Mutations in a minibinder against a YkgJ family cysteine cluster protein

The starting design was a 67-residue minibinder that set two helices and their connecting loop against a YkgJ family cysteine cluster protein from Candidatus Bathyarchaeota archaeon.

Target sequence: MNPVPWRTVKSWNCVGCGMCCKDYHVVLNFNEWITIVRNYGAETTIPTVSKFLLGKNRDGTCRFLTNVAGNYLCGLQYMKPLACKIWPFKVHDKPKYGKPKEALYRYRERDFFVYVDPACTGLTWGTSVAEFKARTLPEFIDVAVGLRNSQVYSTSKATRRPNLYQFRARRLI

Starting design: QDELLRLILRVLRRMLRRMRDGDPGAAFSDDAMSDSPDDRENLRRNFEDAARYLRRNFGINVDFDAQ

Folding the sequences together gives this model.
């Protein structure tokens, strides 16, 4: 499904469905990869020739996906890869997926073209509410361009710190 | 520490060989979550970051342009 412009979105909240952690490949940069390796072991990742990937379980789901009381949560809450932090948003400096007027978001004296992946079930459709326009979108843009690390609006947010030992591979270092 | 260093060096050696050969895209299909840069830019960025990590954490200098 093609990404759609942000103006079609009424609001966004993660509903804990876990879909974004299934059937997707998460590409890590080197710094993300080495941090995960040091904390969880090399077997939790897949270094290919040109890319580093998050490891998967046998059923194809992300190695760090967990379930608490029927809600899917991410075990990497304090070291989420950038790709996972900005899901379902796509932030560009050009109108990559068309509809430039509907995707345009002027922010920090710059023009951004913001889209969403419509597969995310946390999206609602319609006229964007003020919270979405004034708080959610700027936060995702700031995260995407490296100006913000903390998130109020995020996927699979845990309310407590995950137990690091449940995700460790056997001794690597 | 030696196992981590060996892992990083193995990864760097693979990156360097790929950069020099200009070889066929290991056909990792499109990244479903991100609009990532092309494989060459991603490879170069990762190599530079790995070299920086080795310098900072192990005192090892790695030249990108070694033949």
């Amino acid at each position: 499904m093609n990404p759609v412009p942000w103006r079609t979105v009424k609001s966004w909240n993660c509903v804990g469905c876990g879909m974004c952690c299934k059937d997707y490949h998460v590409v890590l940069n080197f710094n993300e990869w080495i941090t995960i390796v040091r904390n969880y072991g090399a077997e939790t990742t897949i270094p290919t020739v040109s890319k580093f990937l998050l490891g998967k379980n046998r059923d194809g789901t992300c190695r760090f996906l967990t379930n608490v009381a029927g809600n899917y949560l991410c075990g990497l809450q304090y070291m989420k890869p950038l790709a996972c932090k900005i899901w379902p948003f796509k932030v560009h400096d050009k109108p990559k997926y068309g509809k430039p007027k509907e995707a345009l978001y002027r922010y920090r004296e710059r023009d951004f073209f913001v889209y969403v992946d419509p597969a995310c079930t946390g999206l609602t459709w319609g006229t964007s509410v003020a919270e979405f326009k004034a708080r959610t979108l700027p936060e995702f843009i700031d995260v995407a361009v490296g100006l913000r690390n903390s998130q109020v609006y995020s996927t699979s947010k845990a309310t407590r710190r995950p137990n690091l030992y449940q995700f460790r591979a056997r001794r690597l270092i | 520490q030696d196992e981590l260093l060996r892992l990083i060096l193995r990864v760097l050696r693979r990156m360097l060989r790929r950069m020099r050969d200009g070889d066929p895209g290991a056909a990792f299909s499109d990244d479903a979550m991100s609009d990532s840069p092309d494989d060459r830019e991603n490879l170069r960025r990762n190599f530079e970051d790995a070299a920086r990590y080795l310098r900072r954490n192990f005192g090892i200098n790695v030249d990108f342009d070694a033949q």

The binder's first helix lay along target W33, I34, V49 and F52. Its second helix covered target F30 and made polar contacts with S50 and K51. In the loop, binder M33 nestled among target C20, Y24, V26, A83, C84 and W87. All structures were computer models, and effects on binding were predicted by scoring them, not measured. Mutated positions always refer to the binder.

Step 1. V to E at position 11 scored level with the starting design and was not kept. Glutamate preserved valine's contacts with target W33 and F52 and also reached P47, so this hydrophobic patch appeared to tolerate a charge.

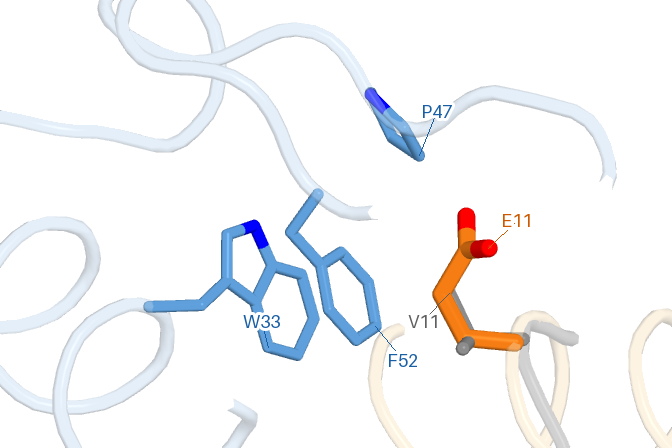
V to E at position 11 beside target W33, P47 and F52, with the old side chain gray, the new one orange and target residues blue. Only one of the repeated predictions is pictured each time, with dashes for its possible hydrogen bonds; only those that persist from model to model count as bonds in the text.

Step 2. V to I at position 11 made no appreciable difference, and valine stayed. Isoleucine met the same target residues as glutamate had, suggesting that a little more reach earned nothing here, whether charged or hydrophobic.

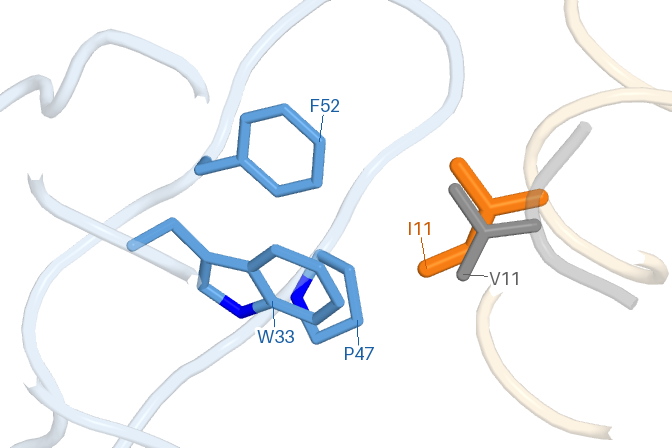
V to I at position 11, with target W33, P47 and F52.

Step 3. L to I at position 7, R to K at position 18 and D to A at position 31 together scored on a par with the working design and were dropped. I7 added target A42 to its W33 contact, and K18 stayed on target V49. A31 met target Y24 and formed backbone hydrogen bonds with H25, which aspartate had only grazed. The extra contacts brought no net benefit.

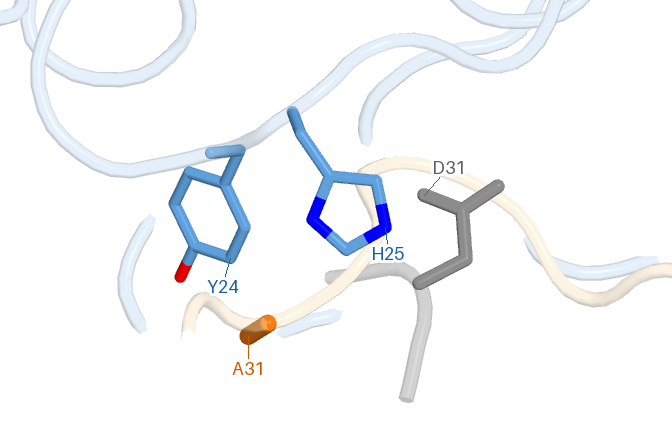
D to A at position 31 near target Y24 and H25, with the old binder overlaid on the new pose.

Step 4. A to F at position 32 scored above the working design and was carried forward. Alanine had only brushed target Y24, H25 and K90, whereas phenylalanine rested against H25 and V27. The ring probably covered strand surface that a methyl group could not.

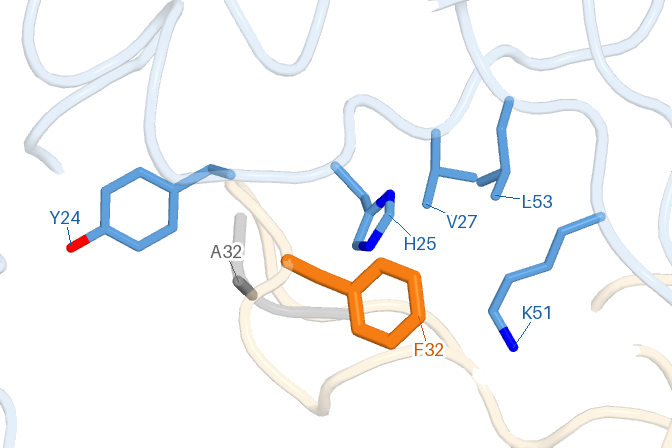
A to F at position 32, with target Y24, H25, V27, K51 and L53.

Step 5. P to L at position 37 scored below the working design and was discarded. Proline had no lasting target contact, and leucine scarcely reached target K96. Proline's rigidity may have helped shape the loop.

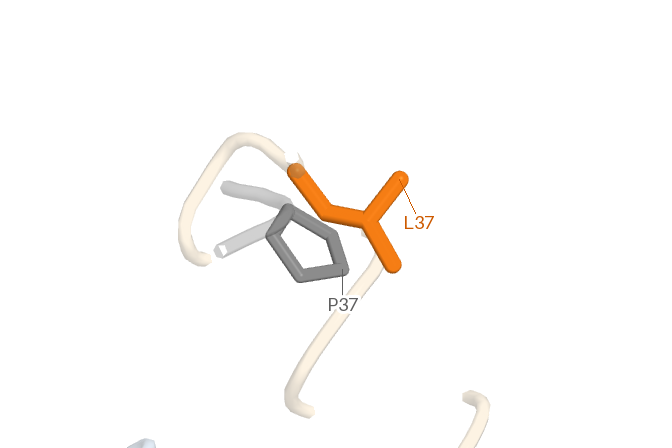
P to L at position 37, with no target residue near enough to draw.

Step 6. With D to E at position 31, S to H at position 34 and I to V at position 60, the binder scored above the working design, and all three were adopted. Serine had simply touched target A83; histidine also met I86 and hydrogen-bonded to K90 and the A83 backbone. E31 kept aspartate's contacts, and V60 remained off the interface. Nearby, binder D30 gained target D23, Y24 and H25, while binder D35 lost target K90 and H92. Histidine was a plausible contributor, but its effect was not isolated.

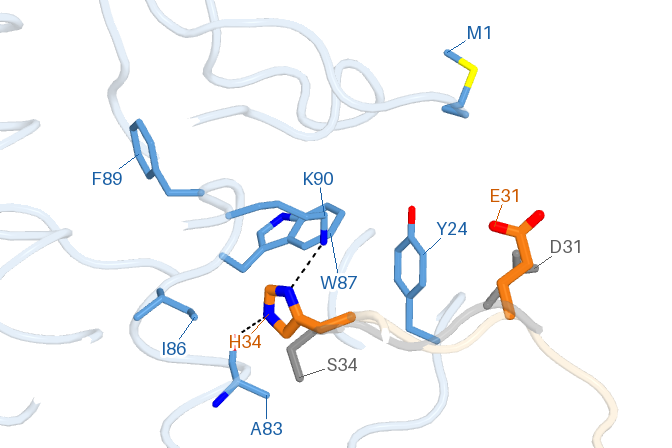
S to H at position 34 and D to E at position 31, with target residues including Y24, A83, I86 and K90.

Step 7. Combining M to F at position 15, F to L at position 28 and H to N at position 34 scored far below the working design. F15 retained methionine's partners, but L28 lost target H25, T48 and L53, and N34 lost the hydrogen bond to target K90. Either loss could have mattered, and nothing was kept.

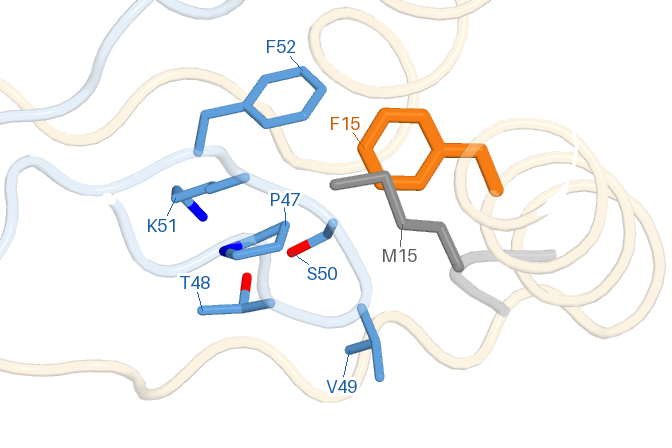
M to F at position 15, with target P47 through F52.

Step 8. S to K at position 29, F to L at position 32 and D to M at position 49 scored far below the working design and were rejected. K29 gave up a backbone hydrogen bond to target H25, while M49 stayed on target F30. L32 contacted target Y24, V26, A83 and W87, the usual partners of binder M33, which suggested a rearranged loop.

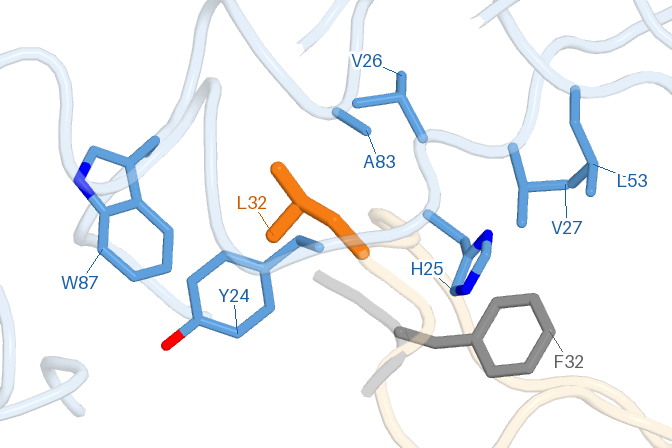
F to L at position 32, with target Y24 through V27, L53, A83 and W87.

Step 9. On its own, F to D at position 28 scored below the working design, so phenylalanine remained. Aspartate hydrogen-bonded to target T48 and S50 and formed a salt bridge with K51, but abandoned H25 and L53. The new polar bonds apparently could not replace the ring's packing.

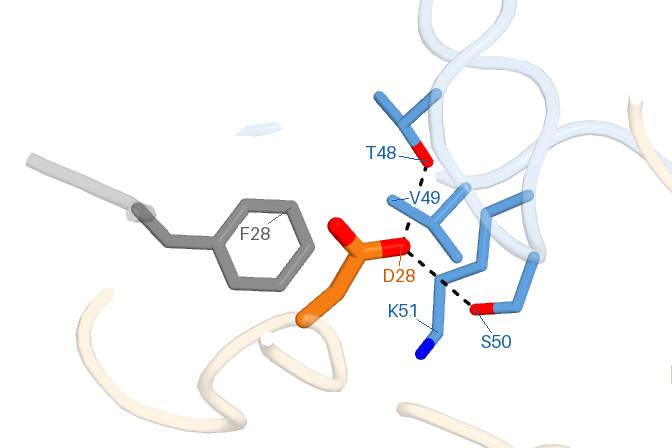
F to D at position 28 near target T48 through K51, with the old binder overlaid on the new pose.

Step 10. A variant carrying M to F at position 15, D to P at position 30 and D to Y at position 35 scored far below the working design and was set aside. F15 again held the same partners. P30 lost target D23, Y24 and H25 and a salt bridge with K56. Y35 exchanged polar bonds to target K96 and Y97 for contact with L82. Removing both charge pairs may have been costly.

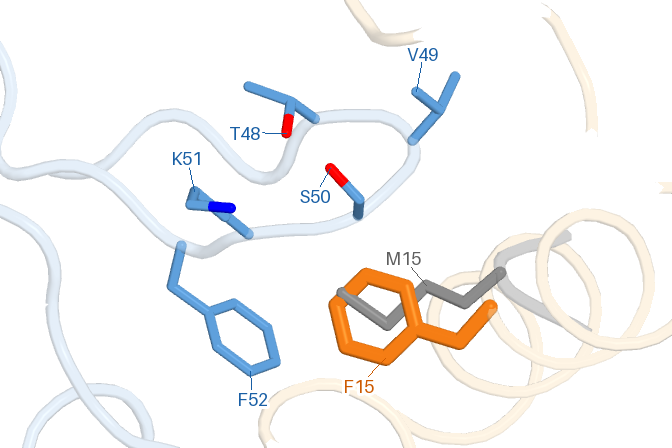
M to F at position 15 near target T48 through F52, with the old binder overlaid on the new pose.

Step 11. P to L at position 37, now made in the updated working design, scored below it and was not kept. Leucine found no stable partner, and proline had only skimmed target K51. Direct contacts explained little, again pointing to loop shape.

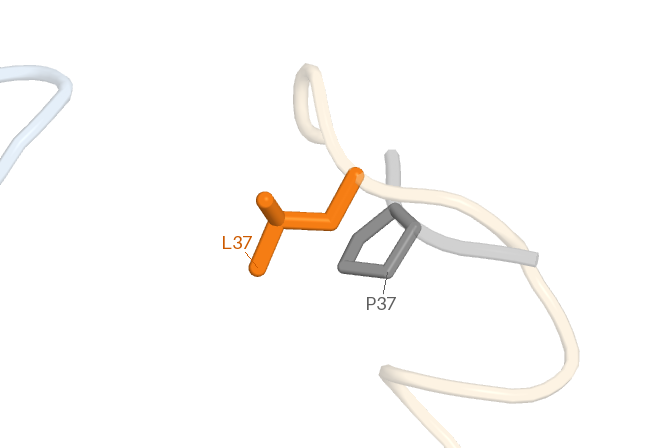
P to L at position 37, with the old binder overlaid on the new pose and no target residue near enough to draw.

Step 12. D to Y at position 35 alone scored below the working design and was dropped. Tyrosine leaned on target A83, sacrificing the salt bridge to K96 and the hydrogen bond to Y97. Binder D30 also lost contacts, so aspartate may have helped anchor the wider loop.

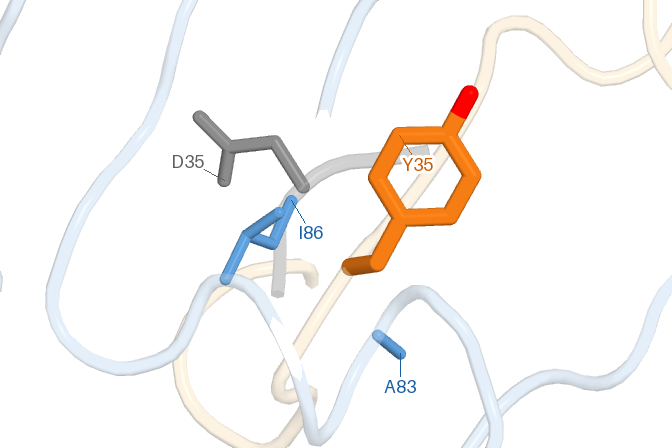
D to Y at position 35 near target A83 and I86, with the old binder overlaid on the new pose.

Step 13. Together, R to Q at position 18, F to N at position 28 and D to V at position 39 scored below the working design and were discarded. Q18 still touched target V49, but N28 disengaged, and V39 could not reproduce aspartate's bonds to target S50 and K51. The binder also shifted, further obscuring the cause.

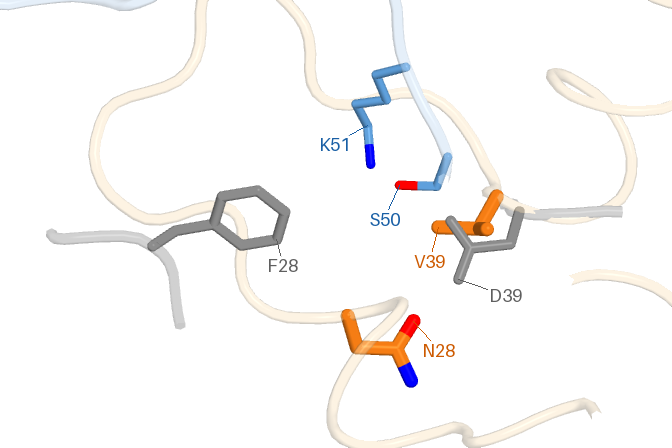
F to N at position 28 and D to V at position 39 near target S50 and K51, with the old binder overlaid on the new pose.

Step 14. L to I at position 7, D to Y at position 35 and N to L at position 46 scored far below the working design, which stood. I7 hardly reached target A42, and Y35 again lost target K96 and Y97. L46 touched target F30 and F52, but its side chain could not make asparagine's hydrogen bonds to the target backbone at F30 and S50, possibly compounding the loss.

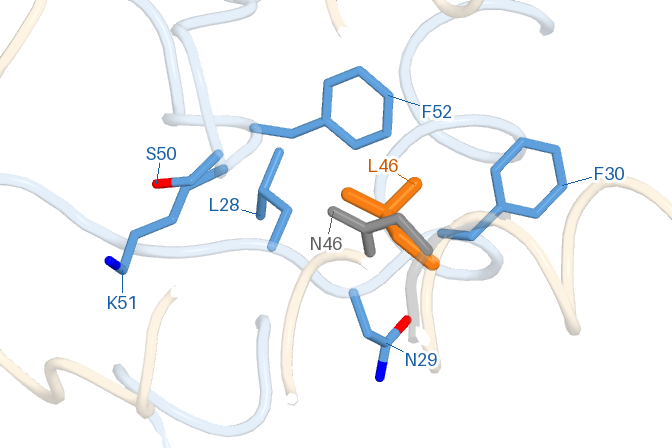
N to L at position 46, with target L28 through F30 and S50 through F52.

Step 15. The set of V to L at position 11, F to H at position 28 and D to S at position 39 scored far below the working design and was rejected. L11 kept target W33 and P47. H28 made no persistent contact and S39 lost the bonds to target S50 and K51, making these the likelier causes.

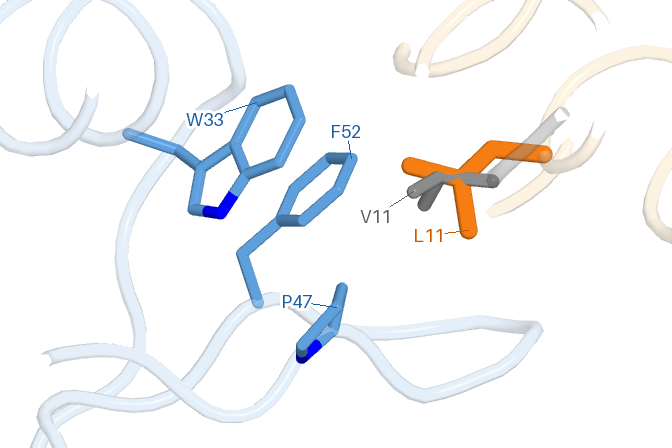
V to L at position 11, with target W33, P47 and F52.

Step 16. M to F at position 33, N to H at position 42 and A to L at position 50 scored far below the working design and were not adopted. F33 lay on target H25 and V27, outside methionine's pocket, perhaps because the rigid ring did not fit. H42 lost the hydrogen bonds to target S50, L50 added target F52, and the binder moved on the target.

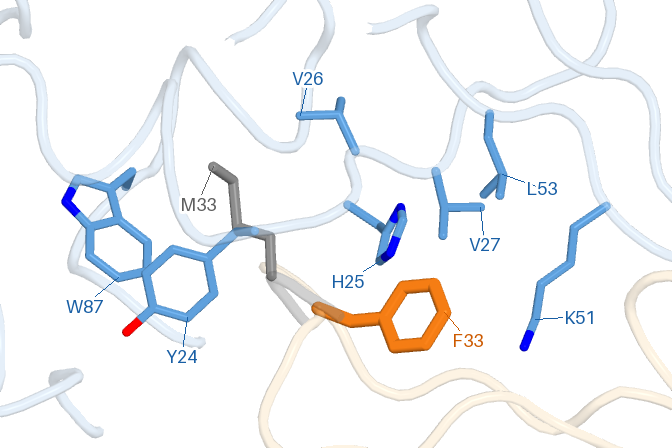
M to F at position 33, with target Y24 through V27, K51, L53 and W87.

The best design came from step 6 and carried E31, F32, H34 and V60. It scored far above the starting design, and its interface was predicted with confidence.

Final design: QDELLRLILRVLRRMLRRMRDGDPGAAFSDEFMHDSPDDRENLRRNFEDAARYLRRNFGVNVDFDAQ

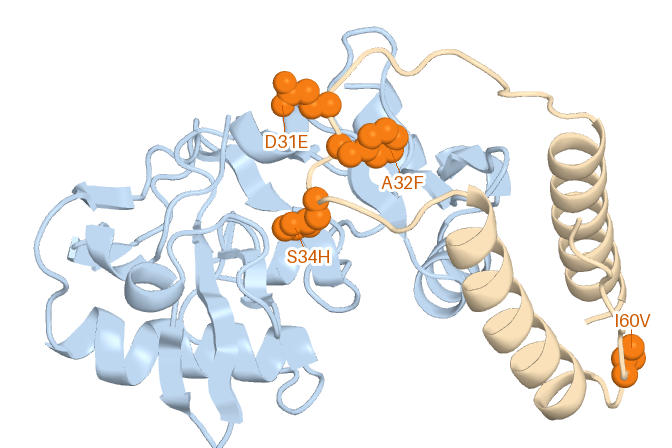
The final complex, with the target pale blue, the binder pale orange and side chains that differ from the start as orange spheres.

The predictions favored a binder loop fitted closely to the target strand around H25. Single mutations supported phenylalanine at binder positions 28 and 32 to cover that surface, aspartate at 35 facing target K96 and Y97, and proline at 37. Grouped mutations suggested, less firmly, flexible methionine at 33 in the pocket by target W87, histidine at 34 near target K90, and aspartates at 30 and 39 opposite target K56 and K51.

On the helices, the favored design placed hydrophobic side chains over target F30, W33, I34 and F52, with binder N42 and N46 hydrogen-bonding to the target backbone. Binder position 11 tolerated change without gain. The predictions argued against trading aromatic packing for polar bonds at 28, replacing the proline, or putting hydrophobic groups where side chains made salt bridges or hydrogen bonds.